User: The target is the phage gp6-like head-tail connector protein from Sphingomonadales.

Target sequence: MTVTMSAVAQGTIDAGLAETKAWLRIETATDDGAIGALVRSAIGMAEDFCAQAMFARAGVERLALSSEWTRLRACPVSAISGARAIAADGTASTLAVGTYAIDITGDGDGWVRVSQSRAETRLEVDLVAGIAADWPSLPDSLRQGIVRLAAHLFTERESSEPPPAIVTALWRPWRRMRIA

Starting minibinder: MSKISFEDFLELIRKRAKEDTVVVVTRRFFEDNIEAWKELSKEFEVDYKTRKDKVVFKIRPKKR

The two are predicted to dock like this:
Amino acid sequence: MTVTMSAVAQGTIDAGLAETKAWLRIETATDDGAIGALVRSAIGMAEDFCAQAMFARAGVERLALSSEWTRLRACPVSAISGARAIAADGTASTLAVGTYAIDITGDGDGWVRVSQSRAETRLEVDLVAGIAADWPSLPDSLRQGIVRLAAHLFTERESSEPPPAIVTALWRPWRRMRIA
Amino acid sequence: MSKISFEDFLELIRKRAKEDTVVVVTRRFFEDNIEAWKELSKEFEVDYKTRKDKVVFKIRPKKR
Repeated sequence: MTVTMSAVAQGTIDAGLAETKAWLRIETATDDGAIGALVRSAIGMAEDFCAQAMFARAGVERLALSSEWTRLRACPVSAISGARAIAADGTASTLAVGTYAIDITGDGDGWVRVSQSRAETRLEVDLVAGIAADWPSLPDSLRQGIVRLAAHLFTERESSEPPPAIVTALWRPWRRMRIA
Repeated sequence: MSKISFEDFLELIRKRAKEDTVVVVTRRFFEDNIEAWKELSKEFEVDYKTRKDKVVFKIRPKKR
């Protein structure tokens, strides 16, 4: 019942790592593994908070199969490339052209419906979603929040200090309110 | 610029396009990856229609 995104590209992680090290004033490579992992974690936290993928990459969304237009949870969507019906036993059946419709609206929402009557109740949709192609093209407030969260996690590993309030303040303008 | 995005997208198409398939992309994604669409047409038979905000592709395997 959700979206599974491919991993954020290592080049993107490396760029975020470099900016995080600059913020921490760290010039050595000793902690690159640790800081890079924290950058990856902070990106995930930004994605959860904003309900948007940060970096454009492939994903699969699982949803109820419906004859009515259904909005995809993944956003912002830049491509929809296929769909398959999923049987109760997990068997996947690729949907033929003409048996389903896909669309992307100007606000970055993806849409799908299955016009052919089918026994399956679940659908998997292949897509690309993400705000930016790479680290430099991510909006400044998102980058700054990710950097500051990663730096906070690096320096506060041994305490339970909450993340700086500025982090969510920087991300809030990018938050999509989809549920409830 | 974003050749990594093209490779990921191409892998999705290869997985899918053993049969006729339809793909919708944003106009920006199309324009940002124009050279990649040229490469795709070397591997597949590709027809497309451009709309204001999006491009709709029909893609199928090349015949022998």

Reply: All structures and binding outcomes here are computed predictions, not measurements.

User: What does the first step, S5E+R16K+V25T+K54E, do to the binder?

Reply: Predicted binding is reduced, so the starting design remains the baseline. Originally, R16 hydrogen-bonds to target A83, L95 and Y100, and K54 forms a salt bridge with target D103. The variant cannot be placed reliably, so its contacts are unknown, though E54 might repel that aspartate.

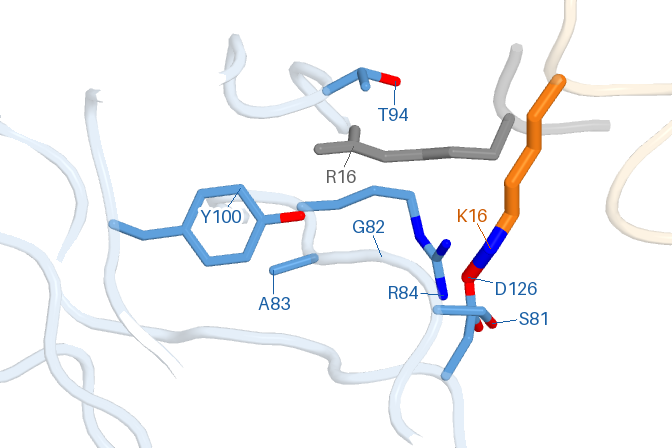
R16K near target A83, Y100 and D126, with the old side chain gray, the new one orange and target residues blue. Dashes in these pictures mark polar contacts in a single prediction; the discussion ignores those that don't recur across predictions.

User: What about V22Q+V56Y?

Reply: The predicted effect is strongly positive, and this becomes the baseline. On the first strand, Q22 keeps valine's contact with target I102, adds V97 and Y100, and hydrogen-bonds to the Y100 backbone. On the third strand, V56 has no stable partner, whereas Y56 hydrogen-bonds to target I102 and D103. Longer side chains with polar tips seem to suit this patch, though either change could dominate.

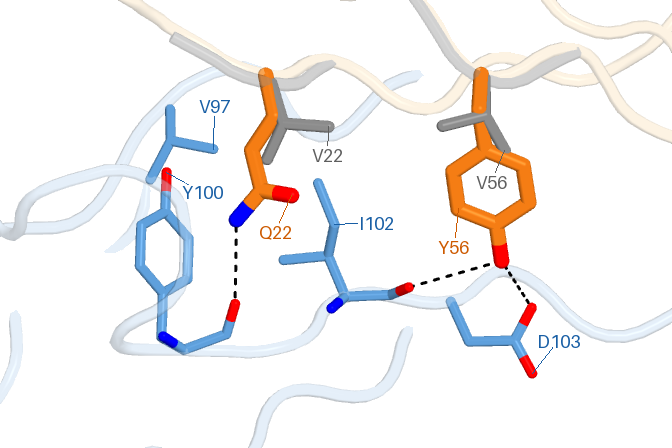
V22Q+V56Y beside target V97, Y100, I102 and D103.

User: And M1G+S5A+F9L?

Reply: Predicted binding improves, and all three are kept. In the first helix, A5 rests against target A56, replacing serine's hydrogen bond. L9 meets target A79 as phenylalanine does, and position 1 stays peripheral. These contacts do not clearly explain the gain.

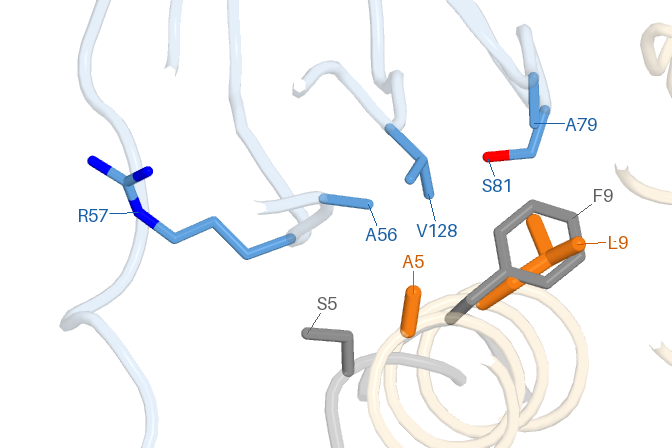
S5A+F9L near target A56, A79 and V128.

User: How does D8E+K18E+D20E+K58R fare?

Reply: It has a positive predicted effect and carries forward. E8, in the first helix, retains the hydrogen bond to the target's A58 backbone, adds one to S6 and touches R57. E20 and R58 now lie against target V97, which their predecessors only graze, while position 18 stays unengaged. Extra reach may be what helps.

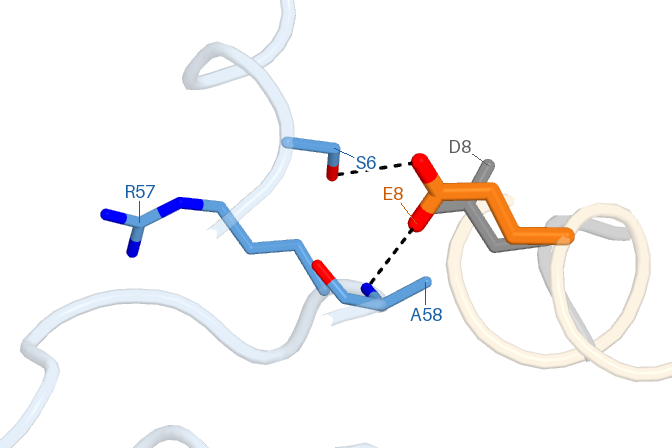
D8E beside target S6, R57 and A58.

User: What happens with E8K+F29T?

Reply: Predicted binding falls sharply, so the baseline stands. K8 loses the glutamate's contacts with target S6, R57 and A58, and its positive charge may be unwelcome near R57. In the second helix, the smaller T29 hardly reaches target S78, where the phenylalanine rests.

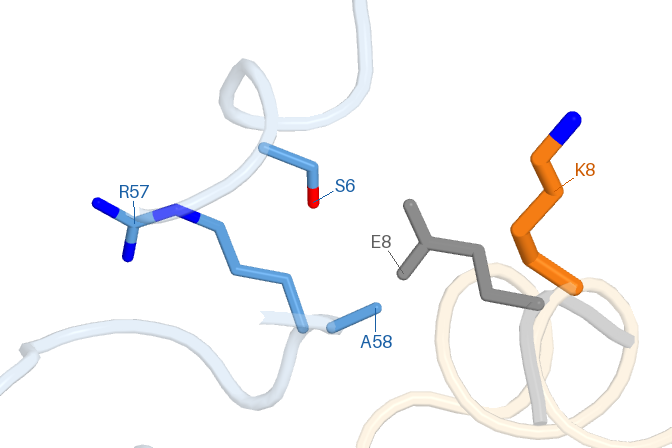
E8K beside target S6, R57 and A58.

User: And L9A+L12Y+R16K+E20Y?

Reply: The predicted effect is strongly negative, and none is kept. A9 gives up leucine's contact with target A79, possibly leaving a gap under the first helix. Y12 adds hydrogen bonds to target R84 and D126, K16 preserves the salt bridge to D126, and Y20 still meets target V97. The lost packing is a plausible cause, but it is not isolated.

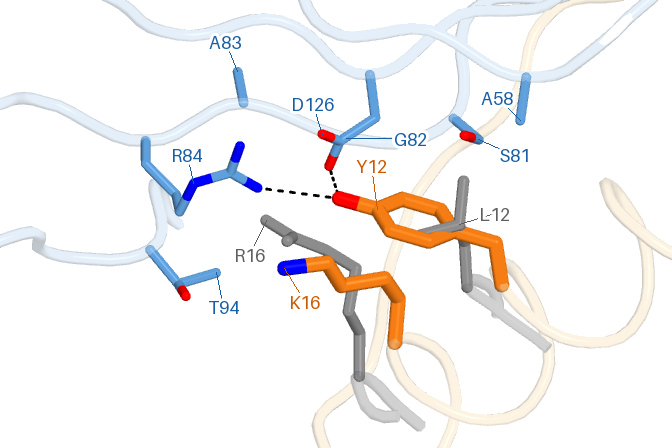
R16K+L12Y near target R84, T94 and D126.

User: What does I4A+A17I do?

Reply: It improves predicted binding and gives a new baseline. A4, in the first helix, drops a faint contact with target A9, and loop position 17 has no lasting contact before or after. The contacts leave this gain unexplained.

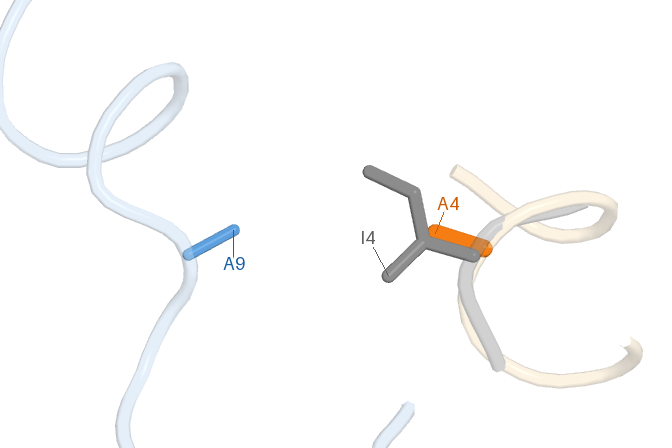
I4A near target A9.

User: How about V23A+F29D+R58K?

Reply: Predicted binding is reduced, and the changes are dropped. A23 still touches target S81, and K58 target V97. D29 gains a hydrogen bond to target S78 but loses the ring's contact with A79, so a charge may fit poorly here. Binder T21 and Y56 also lose hydrogen bonds to the target backbone.

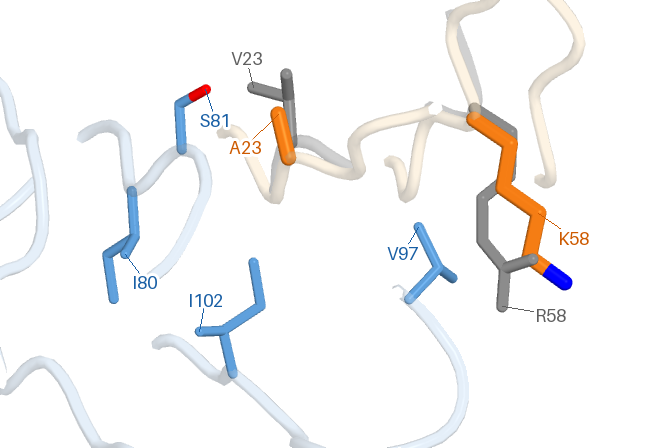
V23A+R58K near target S81 and V97.

User: What comes of G1S+S2Y+L12R+E31D?

Reply: The predicted effect is positive, making this the baseline. At the binder's previously loosely engaged N-terminus, the S1 backbone hydrogen-bonds to target D134, and Y2 lies against A56 and A133. Where L12 only brushes target A58, R12 contacts A58 and G59 and hydrogen-bonds to the G59 backbone. Position 31 stays off the interface, so the other three are likelier contributors.

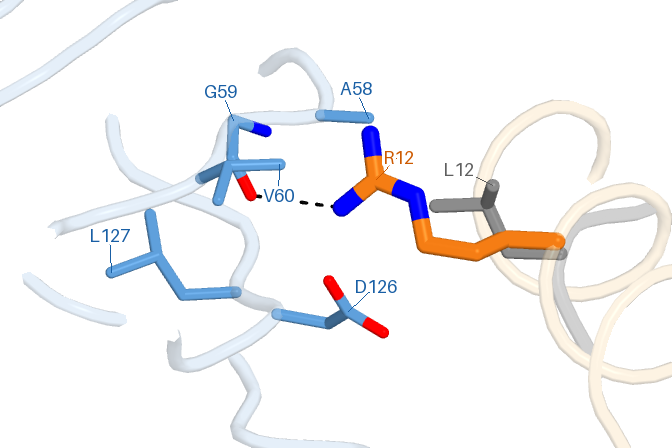
L12R beside target A58, G59 and D126.

User: And Y2L+V24W?

Reply: Predicted binding is greatly reduced, so neither stays. L2 loses tyrosine's contact with target A56. W24 maintains the first strand's backbone pairing with target I80 and adds a hydrogen bond to I102, but loses valine's packing against I80 and D103. Binder T26 and Y56 lose contacts too, suggesting that the bulky ring disturbs its neighbours.

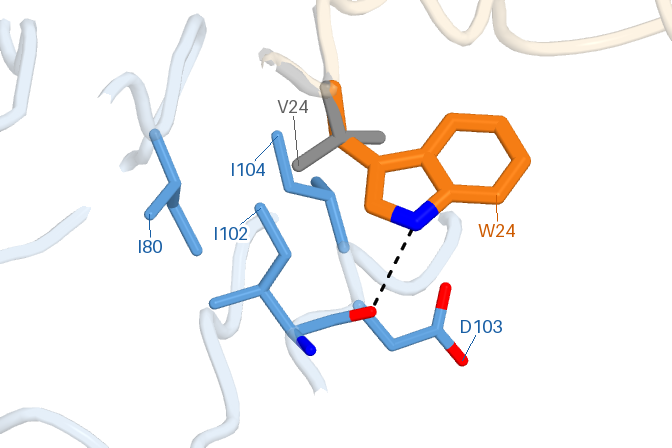
V24W among target I80, I102, D103 and I104.

User: What about S1D+K54R?

Reply: This step has a negative predicted effect, leaving the baseline in place. D1 loses the hydrogen bond to target D134, perhaps through repulsion between like charges. On the third strand, R54 keeps lysine's bonds to target D103 and I104 and adds packing. Suspicion therefore leans toward D1, although binder E18 also lets go of target T94.

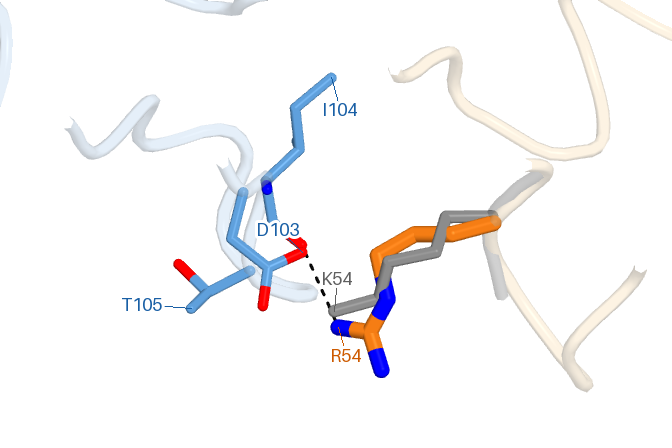
K54R beside target D103, I104 and T105.

User: How does A5Q+L9F+Q22V do?

Reply: Predicted binding drops steeply, and the set is discarded. V22 still touches target V97, Y100 and I102, but cannot make glutamine's side-chain hydrogen bonds. The larger Q5 and F9 add contacts, yet binder S1 and E8 lose hydrogen bonds to target D134 and A58, respectively. A shifted first helix may thus share the blame.

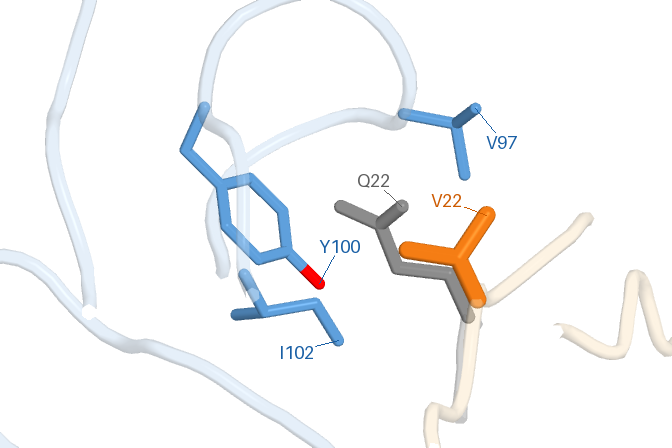
Q22V beside target V97, Y100 and I102.

User: And E8R+Q22K+V24Q+Y56F?

Reply: The predicted effect is negative, so the baseline holds. R8 loses the hydrogen bonds to target S6 and A58, and F56, lacking tyrosine's hydroxyl, loses the one to target D103. K22 preserves glutamine's contacts and Q24 adds hydrogen bonds to the target backbone, apparently too little to compensate.

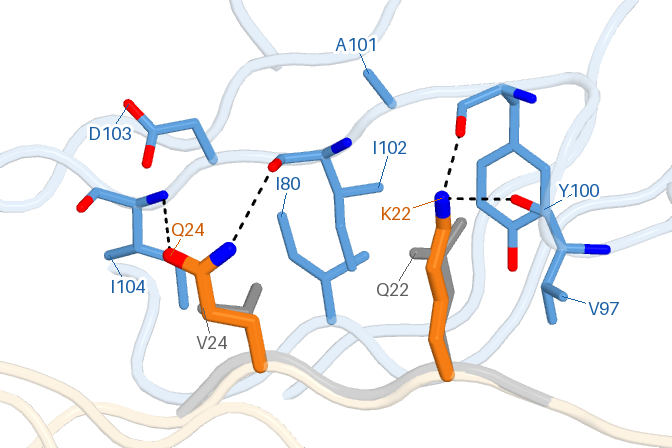
Q22K+V24Q near target I80, V97, Y100, I102 and I104.

User: What does S1I+R12M+V24M+K54R give?

Reply: A large reduction in predicted binding, so nothing is adopted. I1, M12 and R54 lose hydrogen bonds to target D134, G59 and I104, respectively. M24 stays paired with the target's I80 backbone but no longer packs against that residue. Several losses probably add up.

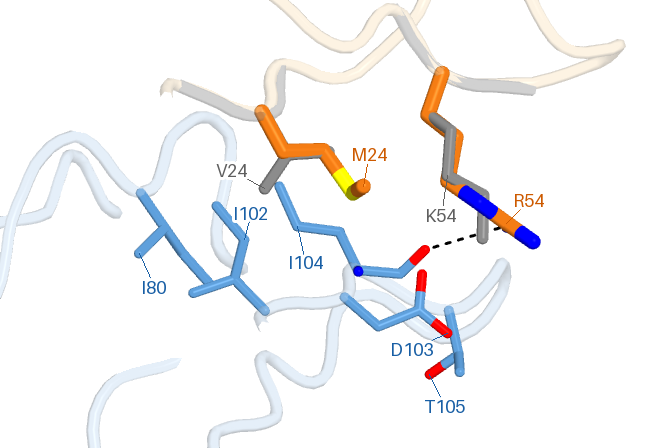
V24M+K54R near target I80, D103 and I104.

User: And E8V+L9R?

Reply: The predicted effect is strongly negative, and the baseline is retained. V8 cannot form glutamate's hydrogen bonds to target S6 and A58. R9 leaves leucine's nonpolar partners, target A79 and V128, for a salt bridge with D126 and hydrogen bonds to the backbone. These new polar contacts seem not to repay the losses.

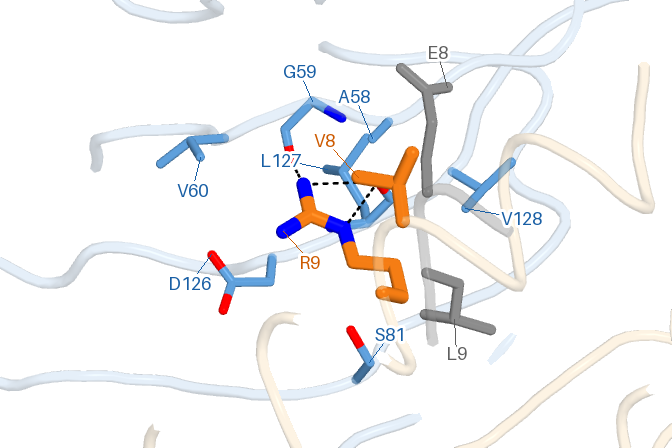
E8V+L9R near target A58, G59, D126 and V128.

User: Which design is best overall, and what does this target want?

Reply: The baseline set by G1S+S2Y+L12R+E31D is best, with predicted binding far better than the starting design's and a confidently modelled interface.

Final sequence: SYKAAFEELLERIRKRIEEETQVVVTRRFFDDNIEAWKELSKEFEVDYKTRKDKVYFRIRPKKR

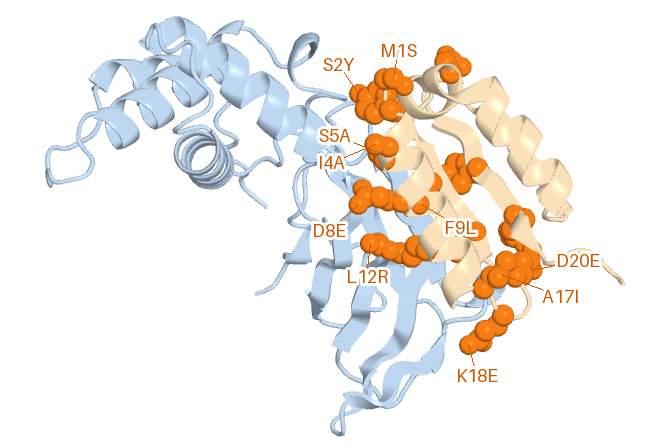
The final complex, with the target pale blue, the binder pale orange and side chains that differ from the start as orange spheres.

The predictions favor a binder strand that pairs through V24 and T26 with the backbone of target I80 and S78, with compact valine at 24. Around it, they favor long side chains with polar tips: Q22 for the backbone of target V97 and Y100, and K54 and Y56 for target D103.

In the first helix, they favor glutamate at 8 for target S6 and A58, a medium nonpolar residue at 9 for A79 and V128, and arginines at 12 and 16 for G59 and D126. Binder S1 and Y2 extend the interface to target D134 and A56.

Because changes come in groups, individual preferences are inferences. Still, predicted binding is reduced in variants with a basic residue or valine at 8, alanine or arginine at 9, larger residues at 24, small polar residues replacing F29, or an acidic residue at 1 or 54.